The target was small ribosomal subunit protein uS17c, from Fungi incertae sedis.

Target sequence: MRQNLVGMVVSTAMQKTVKVKVPRLKVHKLTQKEMLSHKNYLAHDESGSCILGDIVRIQACRPLSKKKHFSVAEVMKKARTYTDPETGKILQ

Starting nanobody, numbered sequentially along the chain: DVQLQESGGGSVQAGGSLTLSCTASGLLIRYYDMGWYRQAPGKERELIATINIKGRTRYKDSVQGRFIITRDNTGDNTKSTVTLQMNRLKPEDTAVYYCNTRSLFTGKQTWGQGTRVTVSS

Modelled complex:
Amino acid sequence: MRQNLVGMVVSTAMQKTVKVKVPRLKVHKLTQKEMLSHKNYLAHDESGSCILGDIVRIQACRPLSKKKHFSVAEVMKKARTYTDPETGKILQ
Amino acid sequence: DVQLQESGGGSVQAGGSLTLSCTASGLLIRYYDMGWYRQAPGKERELIATINIKGRTRYKDSVQGRFIITRDNTGDNTKSTVTLQMNRLKPEDTAVYYCNTRSLFTGKQTWGQGTRVTVSS
Repeated sequence: MRQNLVGMVVSTAMQKTVKVKVPRLKVHKLTQKEMLSHKNYLAHDESGSCILGDIVRIQACRPLSKKKHFSVAEVMKKARTYTDPETGKILQ
Repeated sequence: DVQLQESGGGSVQAGGSLTLSCTASGLLIRYYDMGWYRQAPGKERELIATINIKGRTRYKDSVQGRFIITRDNTGDNTKSTVTLQMNRLKPEDTAVYYCNTRSLFTGKQTWGQGTRVTVSS
């Protein structure tokens, strides 16, 4: 069964590869409290269109490298950007 | 962007009950934790109840056992409604109550405009 994860793009520095931070709820063994943590995954981005802050669904695929077992299946929410009114520059 | 719609505030006699409601709308809203804060005049805003994306609740000690937070998500992940049932209200519960969301991706919070609750003795 192919695994799907939802997370935020936190790096686009690698060609056709994004790093995606996926939130996880963990039960702390000593306190029995649920705690938020995150895990980073590398995912293939064939189009190269992902930007920092995009929320994406990544899906397990054949290993593309030792550490790349996921690909971007869907951009669920695009990162909010602004245009600086003085320069016209797009900011994040 | 998350939009919040709050309702349910008002005035009640001590010992009474009120129900606050907050509907959060936005893409992927089921990935946001939600909760209620309150602020009495001249005091700092304080967290009173939270409910996470899995439905787990936490309460401030002073409201534990009297307040019940619940959450209902739509199937399309675009709306989440949180309800705060406030029972056995005391004059000390008088405050403006704020709905809050927190993104699990960024940690960014969004606040409601607040709803006034007045408990008279």

All structures and binding outcomes here were computed rather than measured.

## Variant 1: K54F

The predicted interaction with the target suffered badly in the K54F variant. K54, in the binder's CDR2, had lain against target L25. Phenylalanine might seem a natural partner for leucine, but the complex could no longer be modelled reliably. Perhaps the site needed lysine's flexibility or charge.

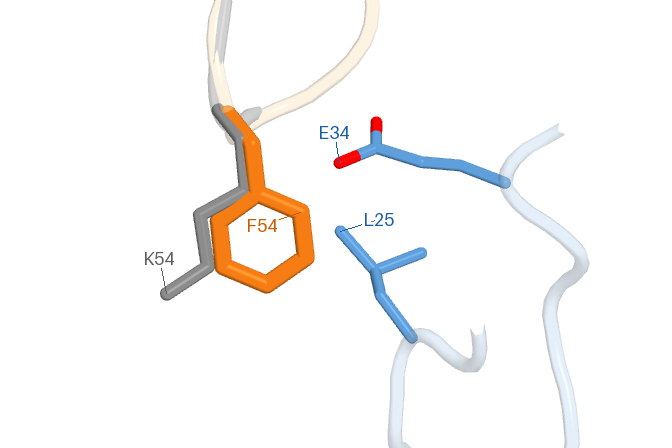
K54F laid onto the earlier pose, with the old side chain gray, the new one orange and target L25 and E34 blue. These views use one predicted model apiece and draw its polar contacts as dashes; a bond that most other predictions lack is treated as absent in the text.

## Variant 2: T106A

Relative to the working design, still the starting sequence, T106A seemed to strongly disfavor predicted complex formation. T106, in CDR3, had only grazed target M8, yet alanine left the binder without a dependable pose. So faint a contact did not explain the loss.

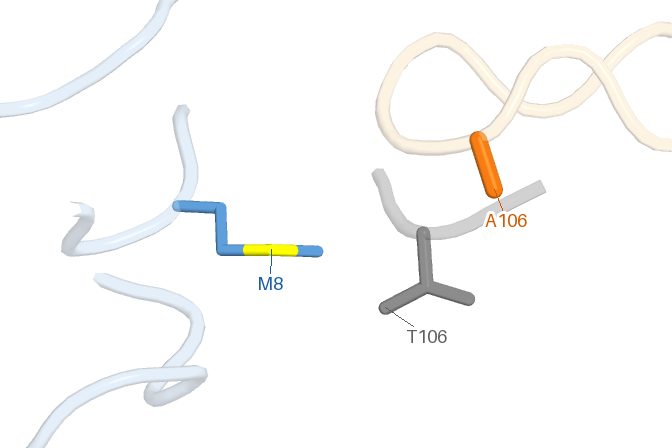
T106A beside target M8.

## Variant 3: Y32E and F105D

With Y32E and F105D applied, predicted binding dropped sharply, and no clear binding mode emerged. The binder's Y32, in CDR1, had merely brushed target K77, whereas F105, in CDR3, had covered target V6, G7, M8, P23 and I55. Placing a carboxylate on that nonpolar patch was plausibly costly, although the pair did not separate the two effects.

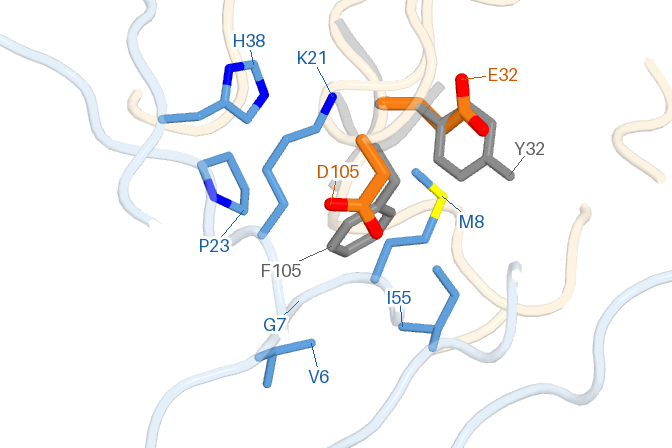
F105D and Y32E laid onto the earlier pose, with target V6, G7, M8, P23 and I55.

## Variant 4: F105H

With F105H alone, binding was expected to be much poorer. Histidine kept a flat ring where phenylalanine had covered the patch around target M8, but the model found no convincing placement. The smaller, more polar ring probably suited that surface badly.

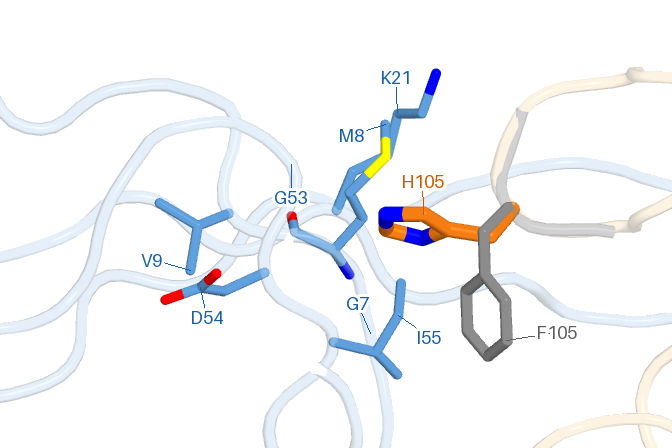
F105H laid onto the earlier pose, near target G7, M8, K21 and I55.

## Variant 5: L27F and R58S

The modelled interaction suffered in the variant carrying L27F and R58S. The binder's L27, in CDR1, had rested on target K77, while R58, in CDR2, had sat near the like charge of target K33. Serine should have relieved any repulsion, but the pose became uncertain, and neither mutation could be singled out.

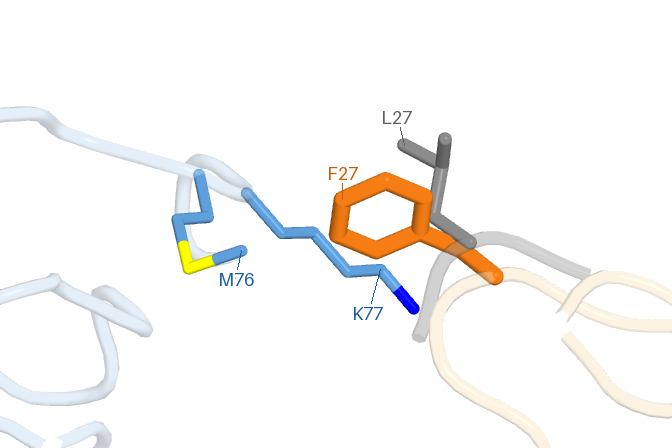
L27F with target M76 and K77.

## Variant 6: L27E and K54R

Together, L27E and K54R appeared to favor complex formation in the prediction, and this variant became the working design. The binder's E27 still lay against target K77, and R54 against target L25. Binder L28 gained contact with target K77, and the close approach of like charges between binder R58 and target K33 disappeared.

Glutamate may have complemented the lysine's charge, though no salt bridge was seen, while arginine preserved a long, positive side chain. The credit belonged to the pair.

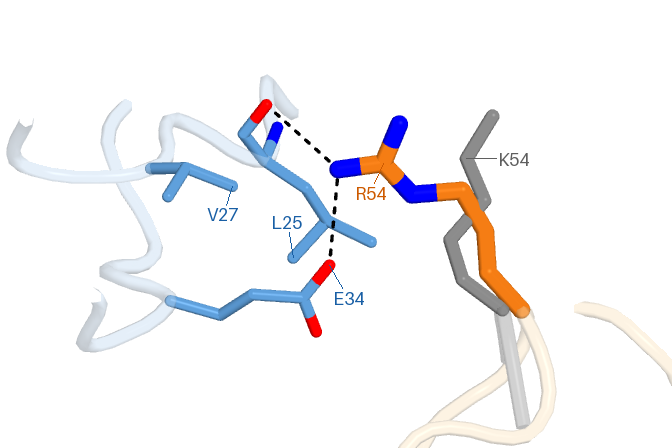
K54R with target L25, V27 and E34.

## Variant 7: R54F and R58N

Predicted binding fell steeply when R54F and R58N were applied. The binder's R54 had contacted target L25, and R58 had by then settled against target K33; without them, no trustworthy pose remained. This echoed K54F, although the asparagine may also have contributed.

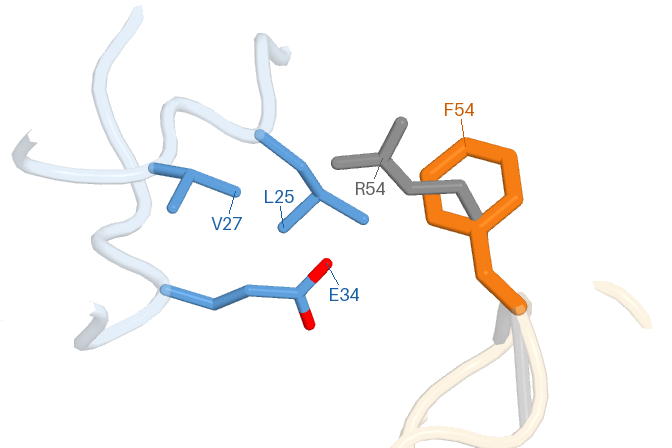
R54F laid onto the earlier pose, near target L25, V27 and E34.

## Variant 8: T106M

T106M was predicted to make binding poorer. In the working design, binder T106 leaned on target M8, and methionine did the same. A longer, nonpolar side chain apparently offered no advantage, but the unchanged contact did not explain the decline.

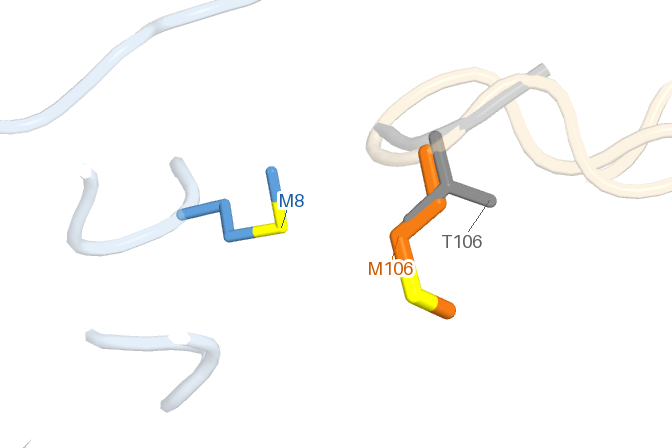
T106M next to target M8.

## Variant 9: Y31L and T106V

The computed interaction suffered heavily in the Y31L and T106V variant. The binder's Y31, in CDR1, had lain on target V6, and T106 on target M8. Both replacements were nonpolar, like those partners, yet the binder could not be placed with confidence. Loss of the ring or of either hydroxyl could have mattered.

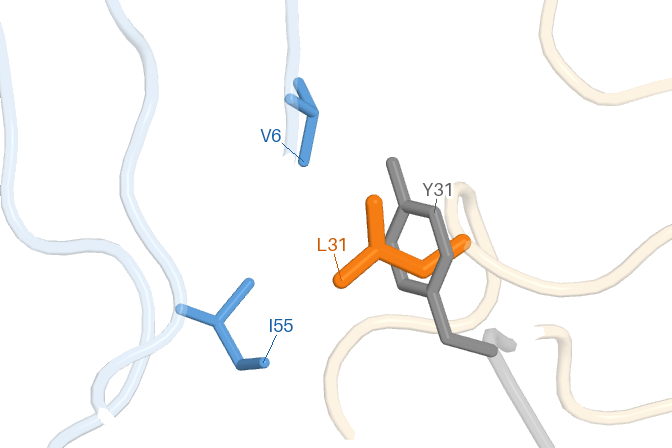
Y31L with target V6 and I55.

## Variant 10: L28V

Compared with the working design, L28V seemed to favor the modelled complex, and it was carried forward. Valine at this CDR1 position touched target I55, M76 and K77, just as leucine had. The shorter, branched side chain may have fitted more comfortably or steadied the loop, but the contacts alone gave no reason for the gain.

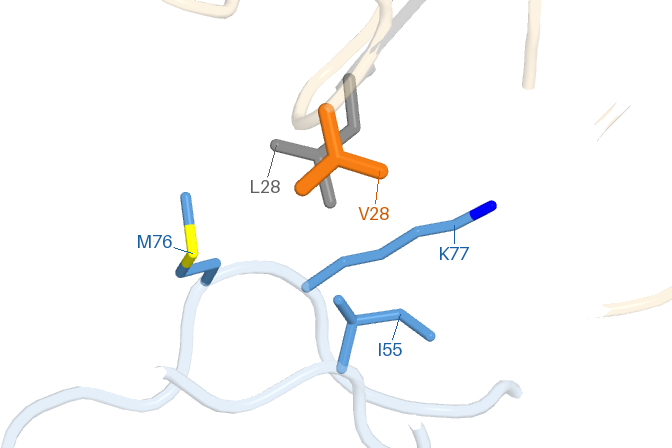
L28V against target I55, M76 and K77.

## Variant 11: N52R and K108E

With N52R and K108E applied, predicted binding went up, and both entered the working design. In CDR2, N52 had hydrogen-bonded to target E34. Arginine formed a salt bridge with that glutamate and a hydrogen bond to its backbone, while binder R56 picked up target V27.

Position 108, in CDR3, had no consistent target contact as either lysine or glutamate. The arginine therefore offered the more visible explanation, though it was not tested alone.

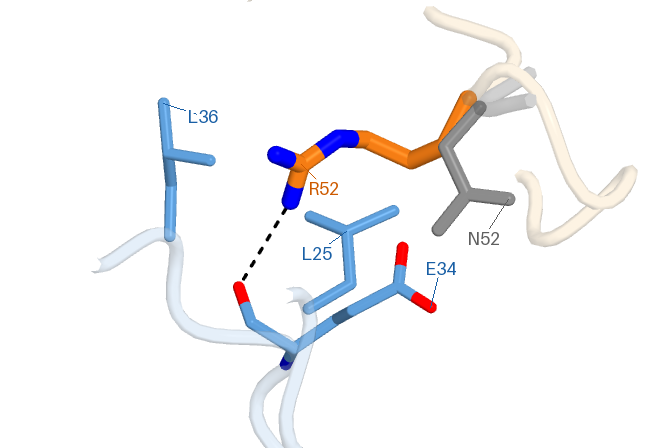
N52R with target L25, E34 and L36.

## Variant 12: R52I and T106S

Binding was likely to be poorer with R52I and T106S, according to the prediction. Isoleucine gave up both polar links to target E34 and scarcely reached it, and binder R54 lost its contact with target L25. Serine kept threonine's contact with target M8. The changes in CDR2 were the likelier cause, but an effect of serine could not be excluded.

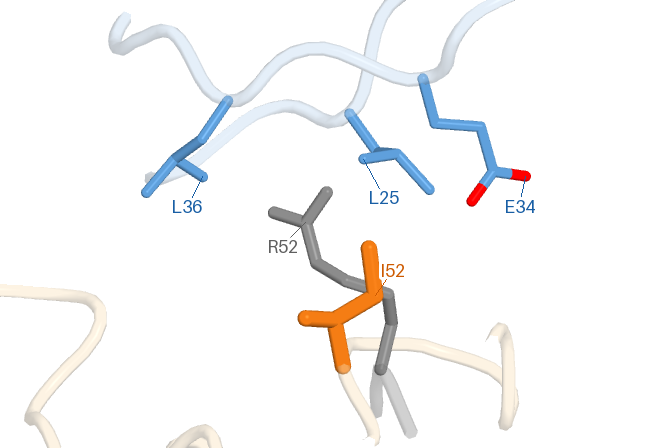
R52I with target L25, E34 and L36.

## Variant 13: Y31R and L104F

The predicted interaction suffered severely with Y31R and L104F, and the pose became unreliable. Binder Y31 had covered target V6. L104, in CDR3, had nestled against target P23, L25 and L36, with a backbone hydrogen bond to target H38. Phenylalanine may have crowded that site, or arginine may have been a poor partner for the valine.

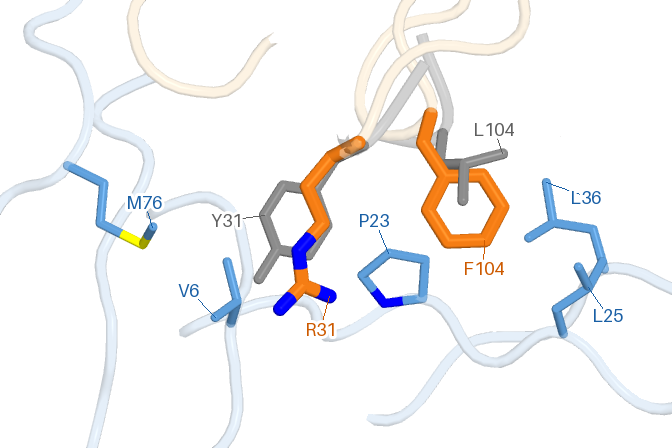
L104F and Y31R with target V6, P23, L25, L36 and M76.

## Variant 14: T106D

Relative to the working design, T106D appeared to favor predicted complex formation, and it was kept. Aspartate stayed against target M8, while the neighboring binder residue F105 gained backbone hydrogen bonds to target K21 and H38. Binder R56 lost its contact with target V27.

The benefit may thus have been indirect, with aspartate helping CDR3 present its backbone to the target. Such an effect on loop shape could also account for the sensitivity of a position with so little contact of its own.

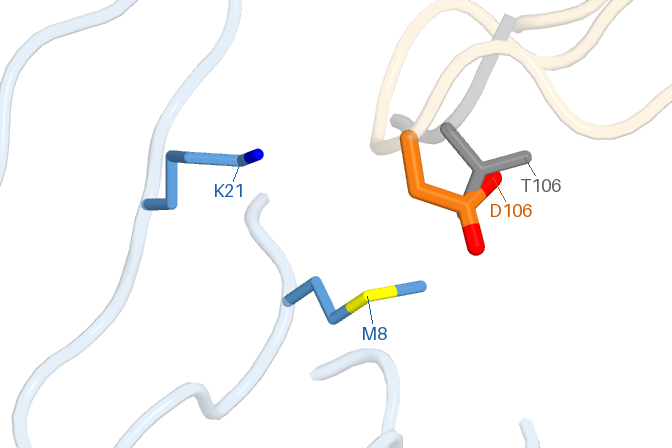
T106D with target M8 and K21.

## Variant 15: Y31F and F105H

Applying Y31F and F105H sent predicted binding far down, leaving no well-defined complex. Y31F removed only a hydroxyl from the ring that had lain on target V6. F105H altered the residue that had spanned the nonpolar patch and bonded through its backbone to target K21 and H38. Histidine had already been very damaging alone, so little could be concluded about Y31F.

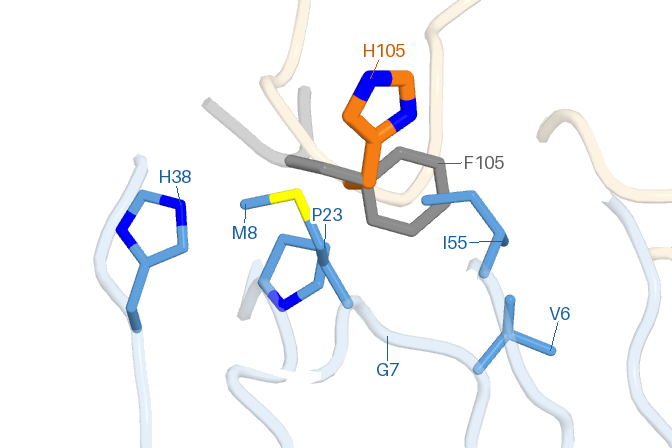
F105H with target V6, G7, M8, P23, H38 and I55.

## Variant 16: F105A

With F105A, binding was expected to be far poorer. Alanine removed the ring that had covered target V6, G7, M8, P23 and I55, and no credible pose was found. It could in principle have made the same backbone hydrogen bonds, which suggested that these depended on the ring seating the loop.

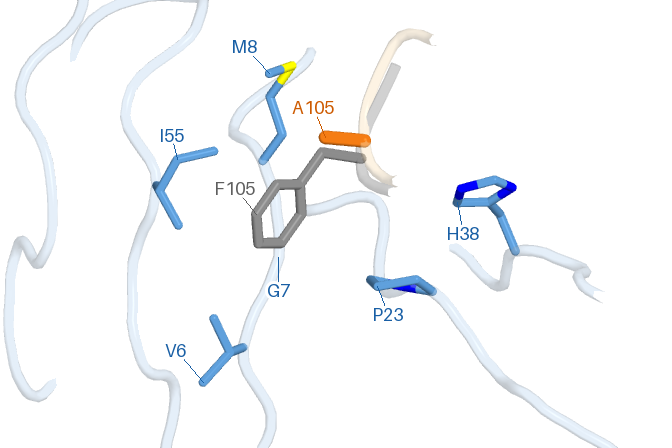
F105A laid onto the earlier pose, with target V6, G7, M8, P23, H38 and I55.

## The final design

The best design was variant 14, carrying L27E, L28V, N52R, K54R, T106D and K108E. Its predicted binding was far better than that of the starting nanobody, and its interface was modelled with confidence.

Final sequence: DVQLQESGGGSVQAGGSLTLSCTASGEVIRYYDMGWYRQAPGKERELIATIRIRGRTRYKDSVQGRFIITRDNTGDNTKSTVTLQMNRLKPEDTAVYYCNTRSLFDGEQTWGQGTRVTVSS

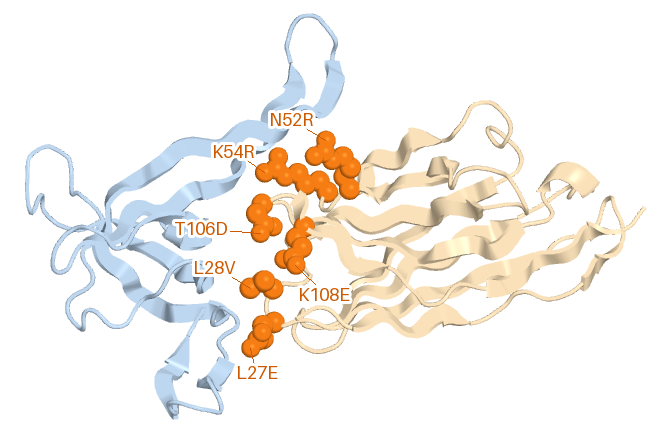
The whole final complex, with the target pale blue, the binder pale orange and side chains that differ from the start as orange spheres.

## What the target wanted from a binder

The predictions favored a nonpolar center laid across the target's strands. Binder F105 covered target V6, G7, M8, P23 and I55, and every variant that replaced it fared much worse. Binder L104 lay on target P23, L25 and L36, and the backbones of these two CDR3 residues bonded to target H38 and, for F105, K21. At binder position 106, aspartate did best, while alanine and methionine were setbacks.

In CDR1, valine was preferred to leucine at position 28, against target I55, M76 and K77. Y31 on target V6 seemed worth keeping, although it, like L104, was only changed alongside another residue.

Around that center, the predictions favored long, charged side chains on the binder: R52 paired with target E34, R54 beside I53 on target L25, and E27 against target K77. In the final model, binder D1 and E108 both formed salt bridges with target R80, and binder R56 bonded to the backbone of target Q32. The favored charged mutations at 27, 52, 54 and 108 all arrived in pairs, so their individual worth remained uncertain. Binder R58 again sat near the like charge of target K33, but neither variant replacing it had helped.

The clearest things to avoid, by these predictions, were a smaller or more polar residue at binder position 105, phenylalanine at 54, and the assumption that a nonpolar target neighbor always called for a more hydrophobic side chain.